Researcher: The target is an RNase NYN domain-containing protein from Paracoccaceae: MLCILVALLRRRKGTRPEADRKPWILVDGSNVMHWQDSTPQLAAVQRVVDDLKARGFAPGVVFDANAGWKLSGKYLKESDFARMLALPQDQLLVVPKGTQADPWLLATARDFKARVVTNDRFRDWVADYPEISVPGFLIRGEIREGKVWLKTPDLAPDPETTKAVTA

The starting minibinder has 75 residues: QELRRKAPRLFFRILRKYGKRQKKKKAAKLTADTPKYVMSKVYKVMERLRKRKGDDDDDDEEEIEEELEEELEEQ

Where do they meet?

Modeller: The target offers a hydrophobic surface including Trp24, Leu93, Pro96, Trp104 and Phe112, bordered by the acidic Asp20, Asp90 and Asp111. The binder covers it with its first two helices and the loop between them. Every structure and outcome here comes from computation, not experiment.

Researcher: Binder Arg4 and Arg16 form salt bridges with target Asp111 and Asp90, while binder Phe11 and Leu15 rest on the hydrophobic surface. How would R4S, F11E, L15F and R16K change engagement?

Modeller: They greatly weaken predicted engagement, leaving no reliable pose. A charge against target Phe112 may be costly, though the replacements cannot be separated.

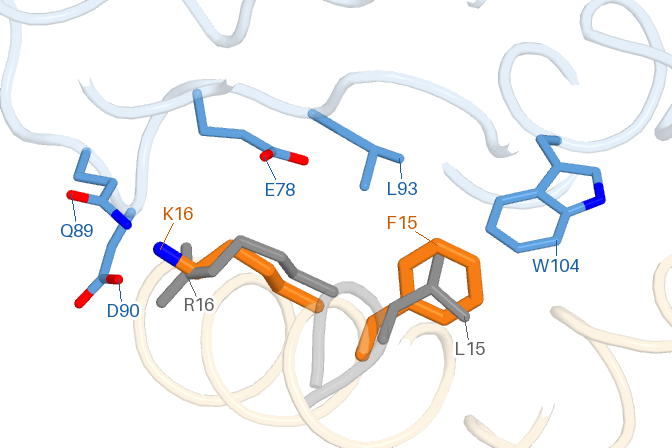
R16K and L15F are overlaid on the earlier pose near target Glu78, Asp90, Leu93 and Trp104, with old side chains gray, new ones orange and target residues blue. Only one of the repeated predictions is pictured each time, with dashes for its possible hydrogen bonds; a bond that most other predictions lack is treated as absent in the text.

Researcher: Binder Arg9 pairs with target Asp20 and Asp90. Binder Thr31, Ala32 and Tyr43 meet target Trp104, Pro103 and Asp111, respectively. Is binding up, down or flat with R9Q, T31R, A32S and Y43R?

Modeller: Far down, in the prediction. The mutant finds no convincing placement, perhaps partly because neutral glutamine cannot form salt bridges.

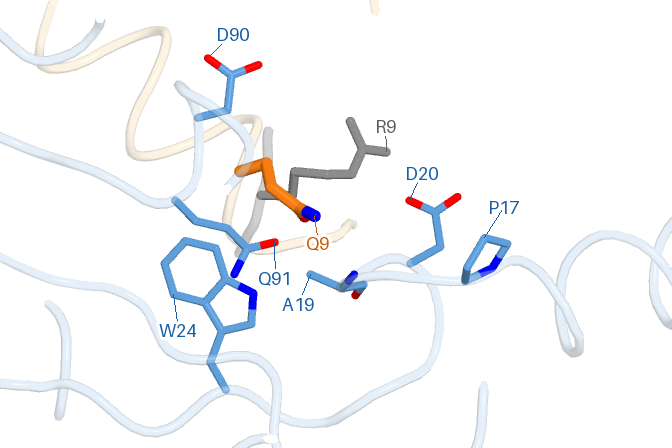
R9Q is shown with target Pro17, Asp20, Trp24 and Asp90.

Researcher: R4E alone reverses the binder charge paired with target Asp111. Should it be avoided?

Modeller: Not necessarily; it is predicted to be about neutral, and the starting design remains the incumbent. Binder Glu4 grazes target Lys113, while binder Arg5 no longer sits near that lysine. Less repulsion may offset the lost bridge.

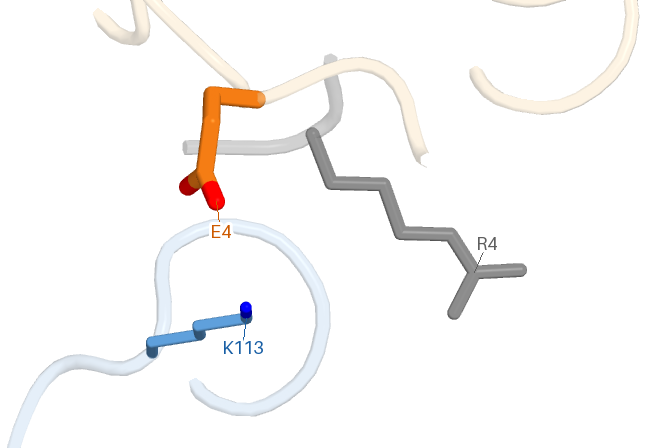
R4E appears near target Lys113, with the old binder overlaid on the new pose.

Researcher: Binder Ile14, in the first helix, makes no lasting target contact. How would you describe the impact of I14L?

Modeller: Negative, most likely, by the prediction. Leucine makes no lasting contact either. Binder Arg9 loses touch with target Trp24, but the contacts offer no clear explanation.

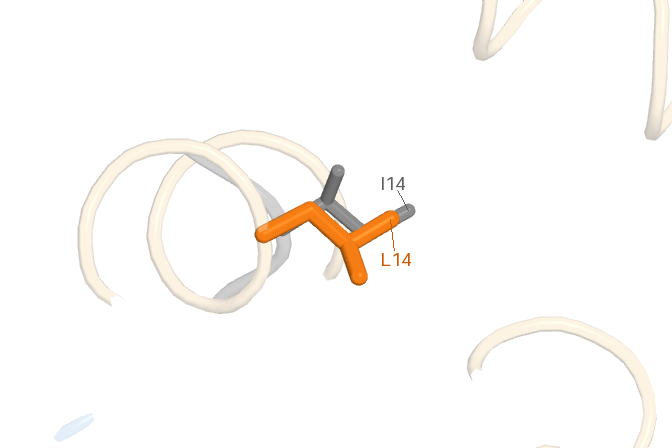
I14L is shown with no target residue close enough to draw.

Researcher: Binder Pro8 lies against target Trp24 and Phe112, beside the salt-bridging binder Arg9. Binder Lys23 and Met39 touch target Pro96 and Asp111. How would P8M, R9N, K23L and M39R change engagement?

Modeller: Modelled engagement weakens sharply, with no dependable pose. Disturbing both the aromatic contacts and the neighboring bridges is a plausible cause.

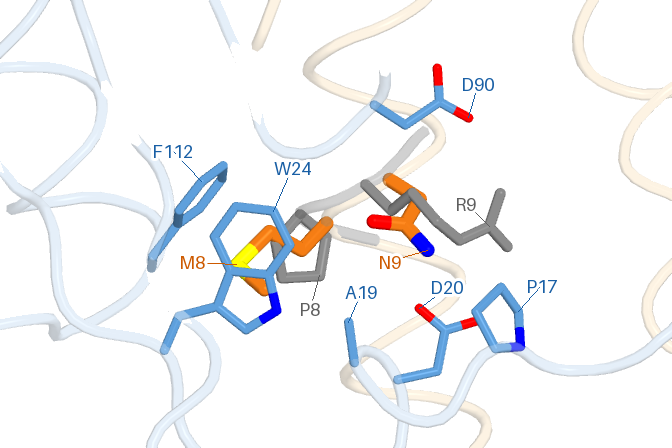
P8M and R9N are overlaid on the earlier pose near target Asp20, Trp24, Asp90 and Phe112.

Researcher: R4K, K23L, A32S and S40E alter binder residues touching target Asp111, Pro96 and Pro103, plus a second-helix serine without a steady partner. Up, down or flat?

Modeller: Steeply down, as computed, and the placement is uncertain. Leucine cannot reproduce binder Lys23's hydrogen bond to the backbone of target Lys97, which may contribute.

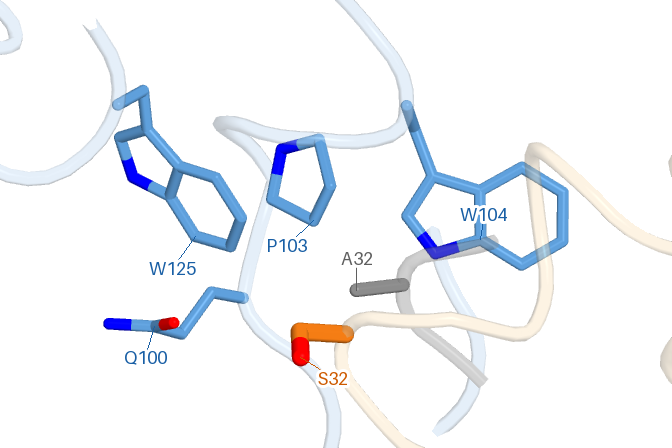
A32S is shown with target Gln100, Pro103, Trp104 and Trp125.

Researcher: Binder Phe12 nestles among target Trp24, Leu93 and Phe112, sharing both rings with binder Pro8. Should P8R with F12L be avoided?

Modeller: Yes, predicted binding drops a long way, and no clear pose emerges. Leucine may fill this hollow poorly, while arginine brings charge to a nonpolar patch.

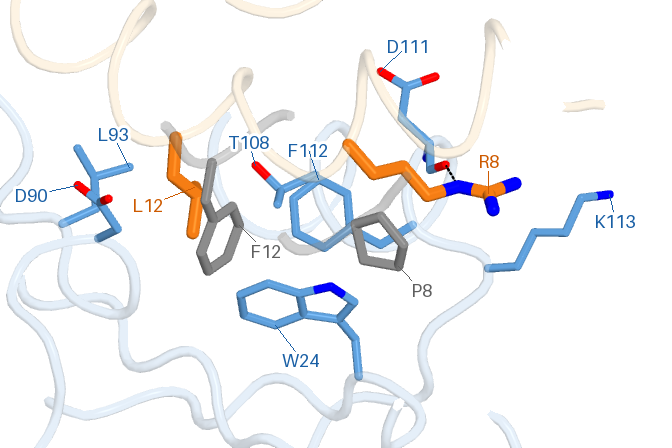
F12L and P8R are shown with target Trp24, Leu93, Thr108 and Phe112.

Researcher: Binder Arg4 pairs with target Asp111, and Leu30 in the binder's loop covers target Pro96 and Trp104. What is the impact of R4Y with L30Q?

Modeller: Most likely very negative, with no trustworthy pose predicted. Since R4E alone is tolerated, suspicion falls on polar glutamine at a hydrophobic contact, though tyrosine could also interfere.

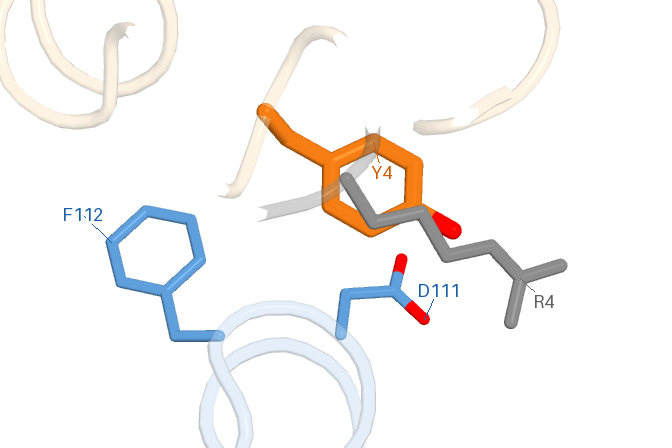
R4Y is shown with target Asp111 and Phe112.

Researcher: Binder Gly19 only brushes target Pro96, binder Arg4 bridges to target Asp111, and binder Gln1 and Lys36 lack steady partners. How would Q1D, R4E, G19I and K36T change engagement?

Modeller: They strengthen predicted engagement, and this mutant becomes the incumbent. Binder Ile19 lies against target Pro96 and Trp104, binder Thr36 skims target Ala107 and Asp111, and binder Glu2 gains a bridge to target Arg16. Neither new acid makes steady contact. Isoleucine's added hydrophobic surface is a plausible, though not isolated, cause.

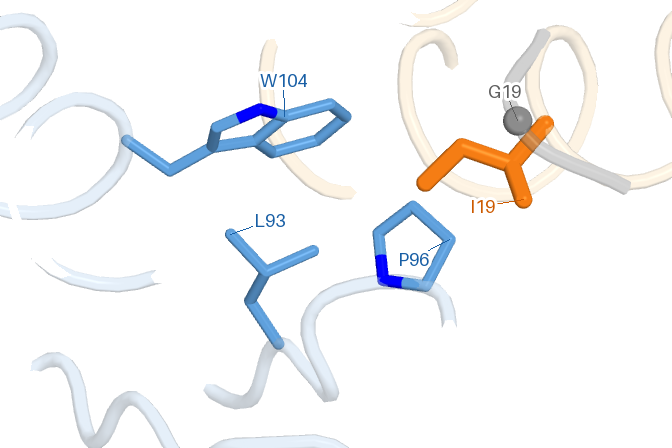
G19I is shown with target Leu93, Pro96 and Trp104.

Researcher: In the binder's loops, Ala32 rests on target Pro103 and Asp58 grazes target Arg16. Up, down or flat for A32G with D58L?

Modeller: Down, in the model. The pose shifts, binder Gly32 only skims target Pro103 and Trp104, and binder Leu58 has no steady partner. Losing alanine's methyl group may loosen the fit.

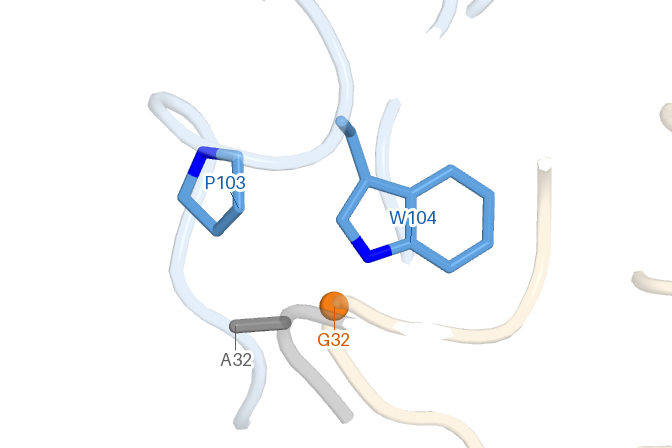
A32G is shown with target Pro103 and Trp104.

Researcher: Binder Ala28 sits in a loop without lasting target contact. Should A28G be avoided?

Modeller: No, it boosts predicted binding and joins the incumbent. Glycine makes no steady contact either. Binder Phe11 gains contact with target Thr108, while binder Phe12 loses target Leu92. Extra loop flexibility might help, but the contacts do not explain the gain.

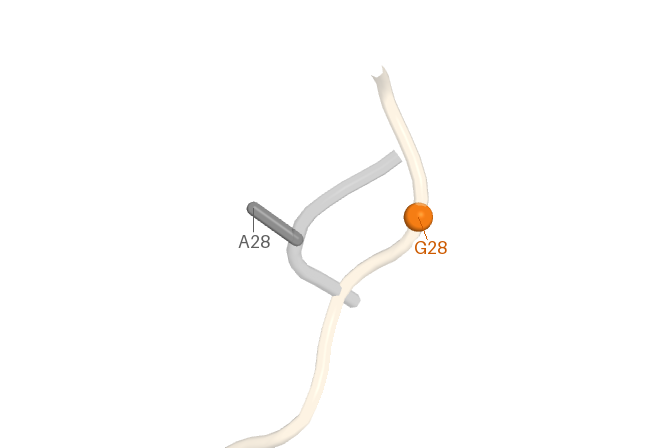
A28G is shown with the old binder overlaid on the new pose and no target residue close enough to draw.

Researcher: Binder Phe12 fills the hollow around target Trp24, Leu93 and Phe112, and binder Ala32 touches target Pro103. How would you describe the impact of F12M with A32I?

Modeller: Positive, most likely, as computed, and both carry forward. Binder Met12 keeps most of the ring's contacts, trading target Gly60 and Thr108 for Leu92. Binder Ile32 still meets target Pro103, and its backbone hydrogen-bonds to target Thr99. Either methionine's flexibility or a better-seated loop could account for it.

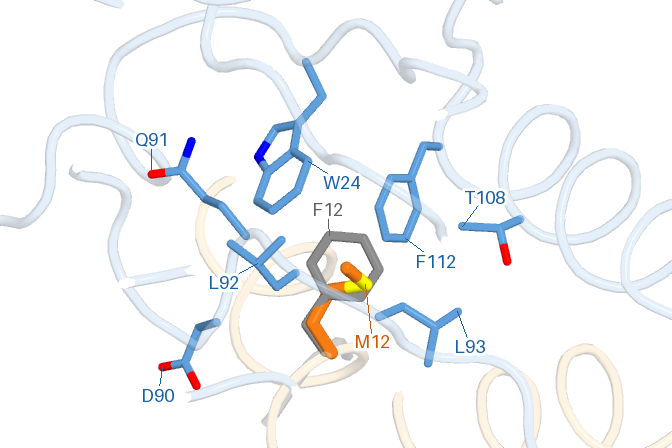
F12M is shown with target Trp24, Leu92, Leu93, Thr108 and Phe112.

Researcher: Binder Glu2, Arg9 and Arg13 bridge to target Arg16, Asp20 and Asp90, respectively, and binder Thr36 brushes target Asp111. How would E2N, R9P, R13E and T36I change engagement?

Modeller: Expected engagement weakens greatly, with no settled pose. The bridging charges are gone, glutamate probably repels target Asp90, and a second consecutive proline may distort the helix.

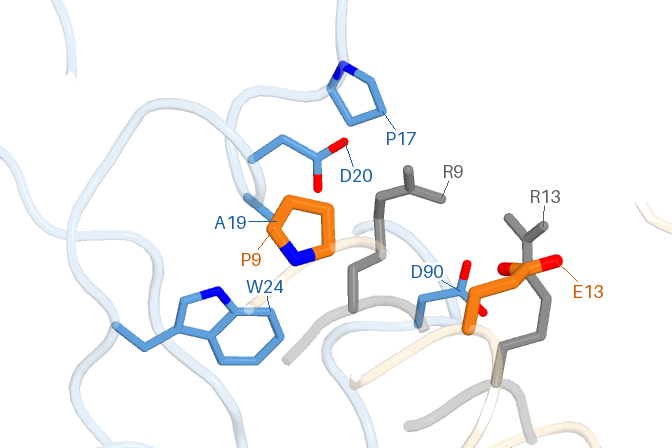
R9P and R13E are overlaid on the earlier pose near target Asp20, Trp24 and Asp90.

Researcher: Binder Lys6 and Arg9 meet target Asp20, binder Arg16 pairs with target Asp90, and binder Leu30 touches target Pro96. Up, down or flat for K6R, R9L, R16Q and L30R?

Modeller: Far down, by prediction, without a credible placement. The mutant probably suffers from losing salt bridges while adding charge at a hydrophobic contact.

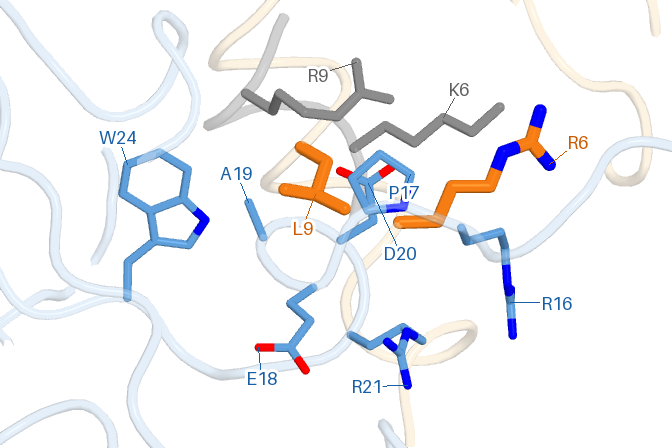
R9L and K6R are overlaid on the earlier pose near target Pro17, Ala19, Asp20 and Trp24.

Researcher: Binder Pro8 sits against target Trp24 and Phe112, while binder Tyr43 now just reaches target Asp111. Should P8I with Y43L be avoided?

Modeller: Yes, modelled binding drops heavily, and the pose is unresolved. Branched isoleucine may not fit where compact proline does, although Y43L could contribute.

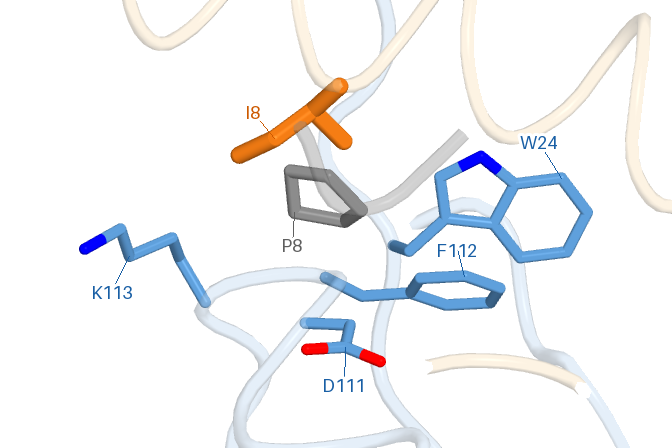
P8I is shown with target Trp24, Asp111, Phe112 and Lys113.

Researcher: P8R with Y37L replaces that same proline and a second-helix tyrosine with no steady target contact. What is the impact?

Modeller: Strongly negative, most likely; the prediction gives no reliable arrangement. Arginine may crowd the target's rings, or the tyrosine may support the binder's own fold.

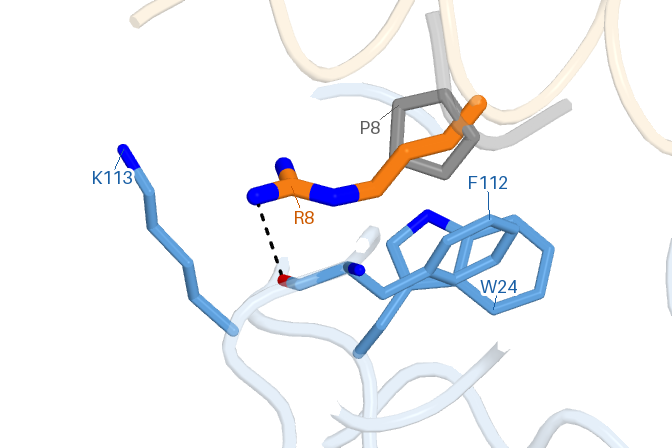
P8R is shown with target Trp24, Phe112 and Lys113.

Researcher: Binder Pro8 and Met12 both contact target Trp24 and Phe112. How would P8R with M12F change engagement?

Modeller: They weaken predicted engagement, though a pose survives. Binder Arg8 meets both rings and hydrogen-bonds to the backbone of target Phe112, so arginine can be accommodated. Binder Phe12 regains target Thr108, but binder Lys6 loses target Asp20, and binder Arg9 loses target Ala19 and Asp90. Those losses may outweigh the gains.

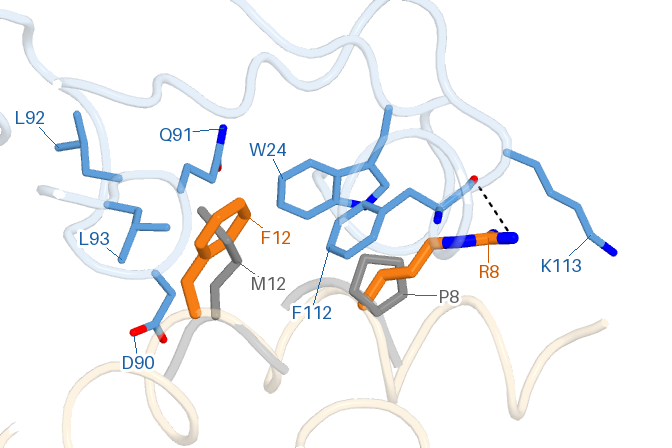
M12F and P8R are shown with target Trp24, Asp90, Leu93 and Phe112.

Researcher: Binder Phe11 leans on target Phe112, as binder Pro8 does. Up, down or flat for P8R with F11H?

Modeller: Sharply down, as modelled, with no dependable placement. Making both positions more polar probably suits this aromatic patch poorly.

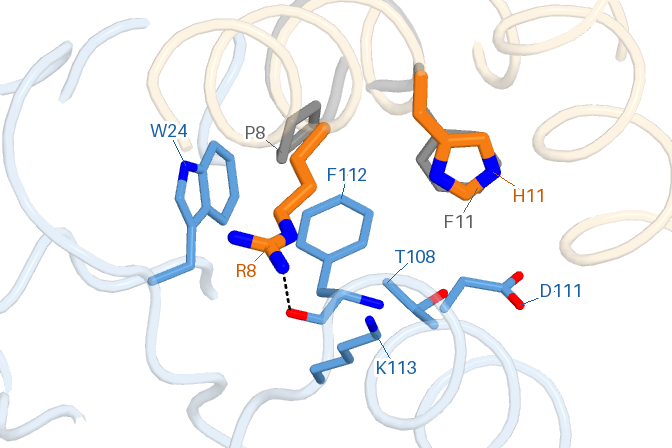
P8R and F11H are shown with target Trp24, Thr108 and Phe112.

Researcher: Which design is best overall?

Modeller: The incumbent carrying Q1D, R4E, F12M, G19I, A28G, A32I and K36T has a confidently modelled interface and far better predicted binding than the start: DELERKAPRLFMRILRKYIKRQKKKKAGKLTIDTPTYVMSKVYKVMERLRKRKGDDDDDDEEEIEEELEEELEEQ

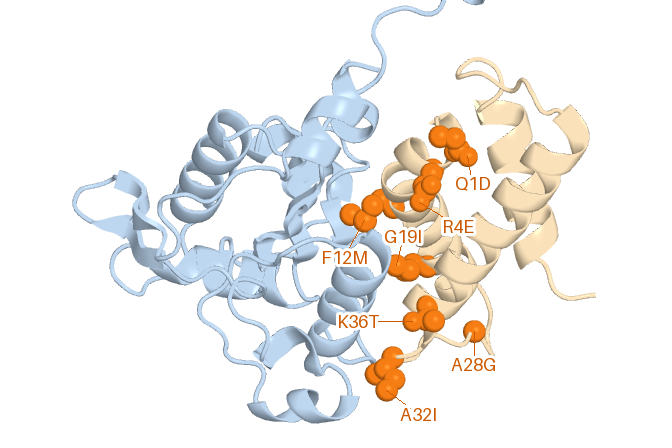
The whole final complex shows the target in pale blue, the binder in pale orange and side chains that differ from the start as orange spheres.

Researcher: What does this target want from a binder?

Modeller: The predictions favor a first helix with a nonpolar face: compact Pro8, aromatic Phe11, flexible Met12, and aliphatic Leu15 and Ile19, covering target Trp24, Phe112, Leu93, Pro96 and Trp104. Alongside, they favor binder Arg9, Arg13 and Arg16 facing target Asp20 and Asp90. Binder Leu30, Ile32, Pro35 and Met39 extend the hydrophobic contact, glycine is preferred to alanine at binder position 28, and the salt bridge from binder position 4 appears dispensable.

They disfavor mutants that replace binder Pro8 or Arg9, remove the charges facing target Asp90, or put polar side chains at binder positions 11 and 30. Most replacements come in groups, so this overall pattern is firmer than the case for any single residue.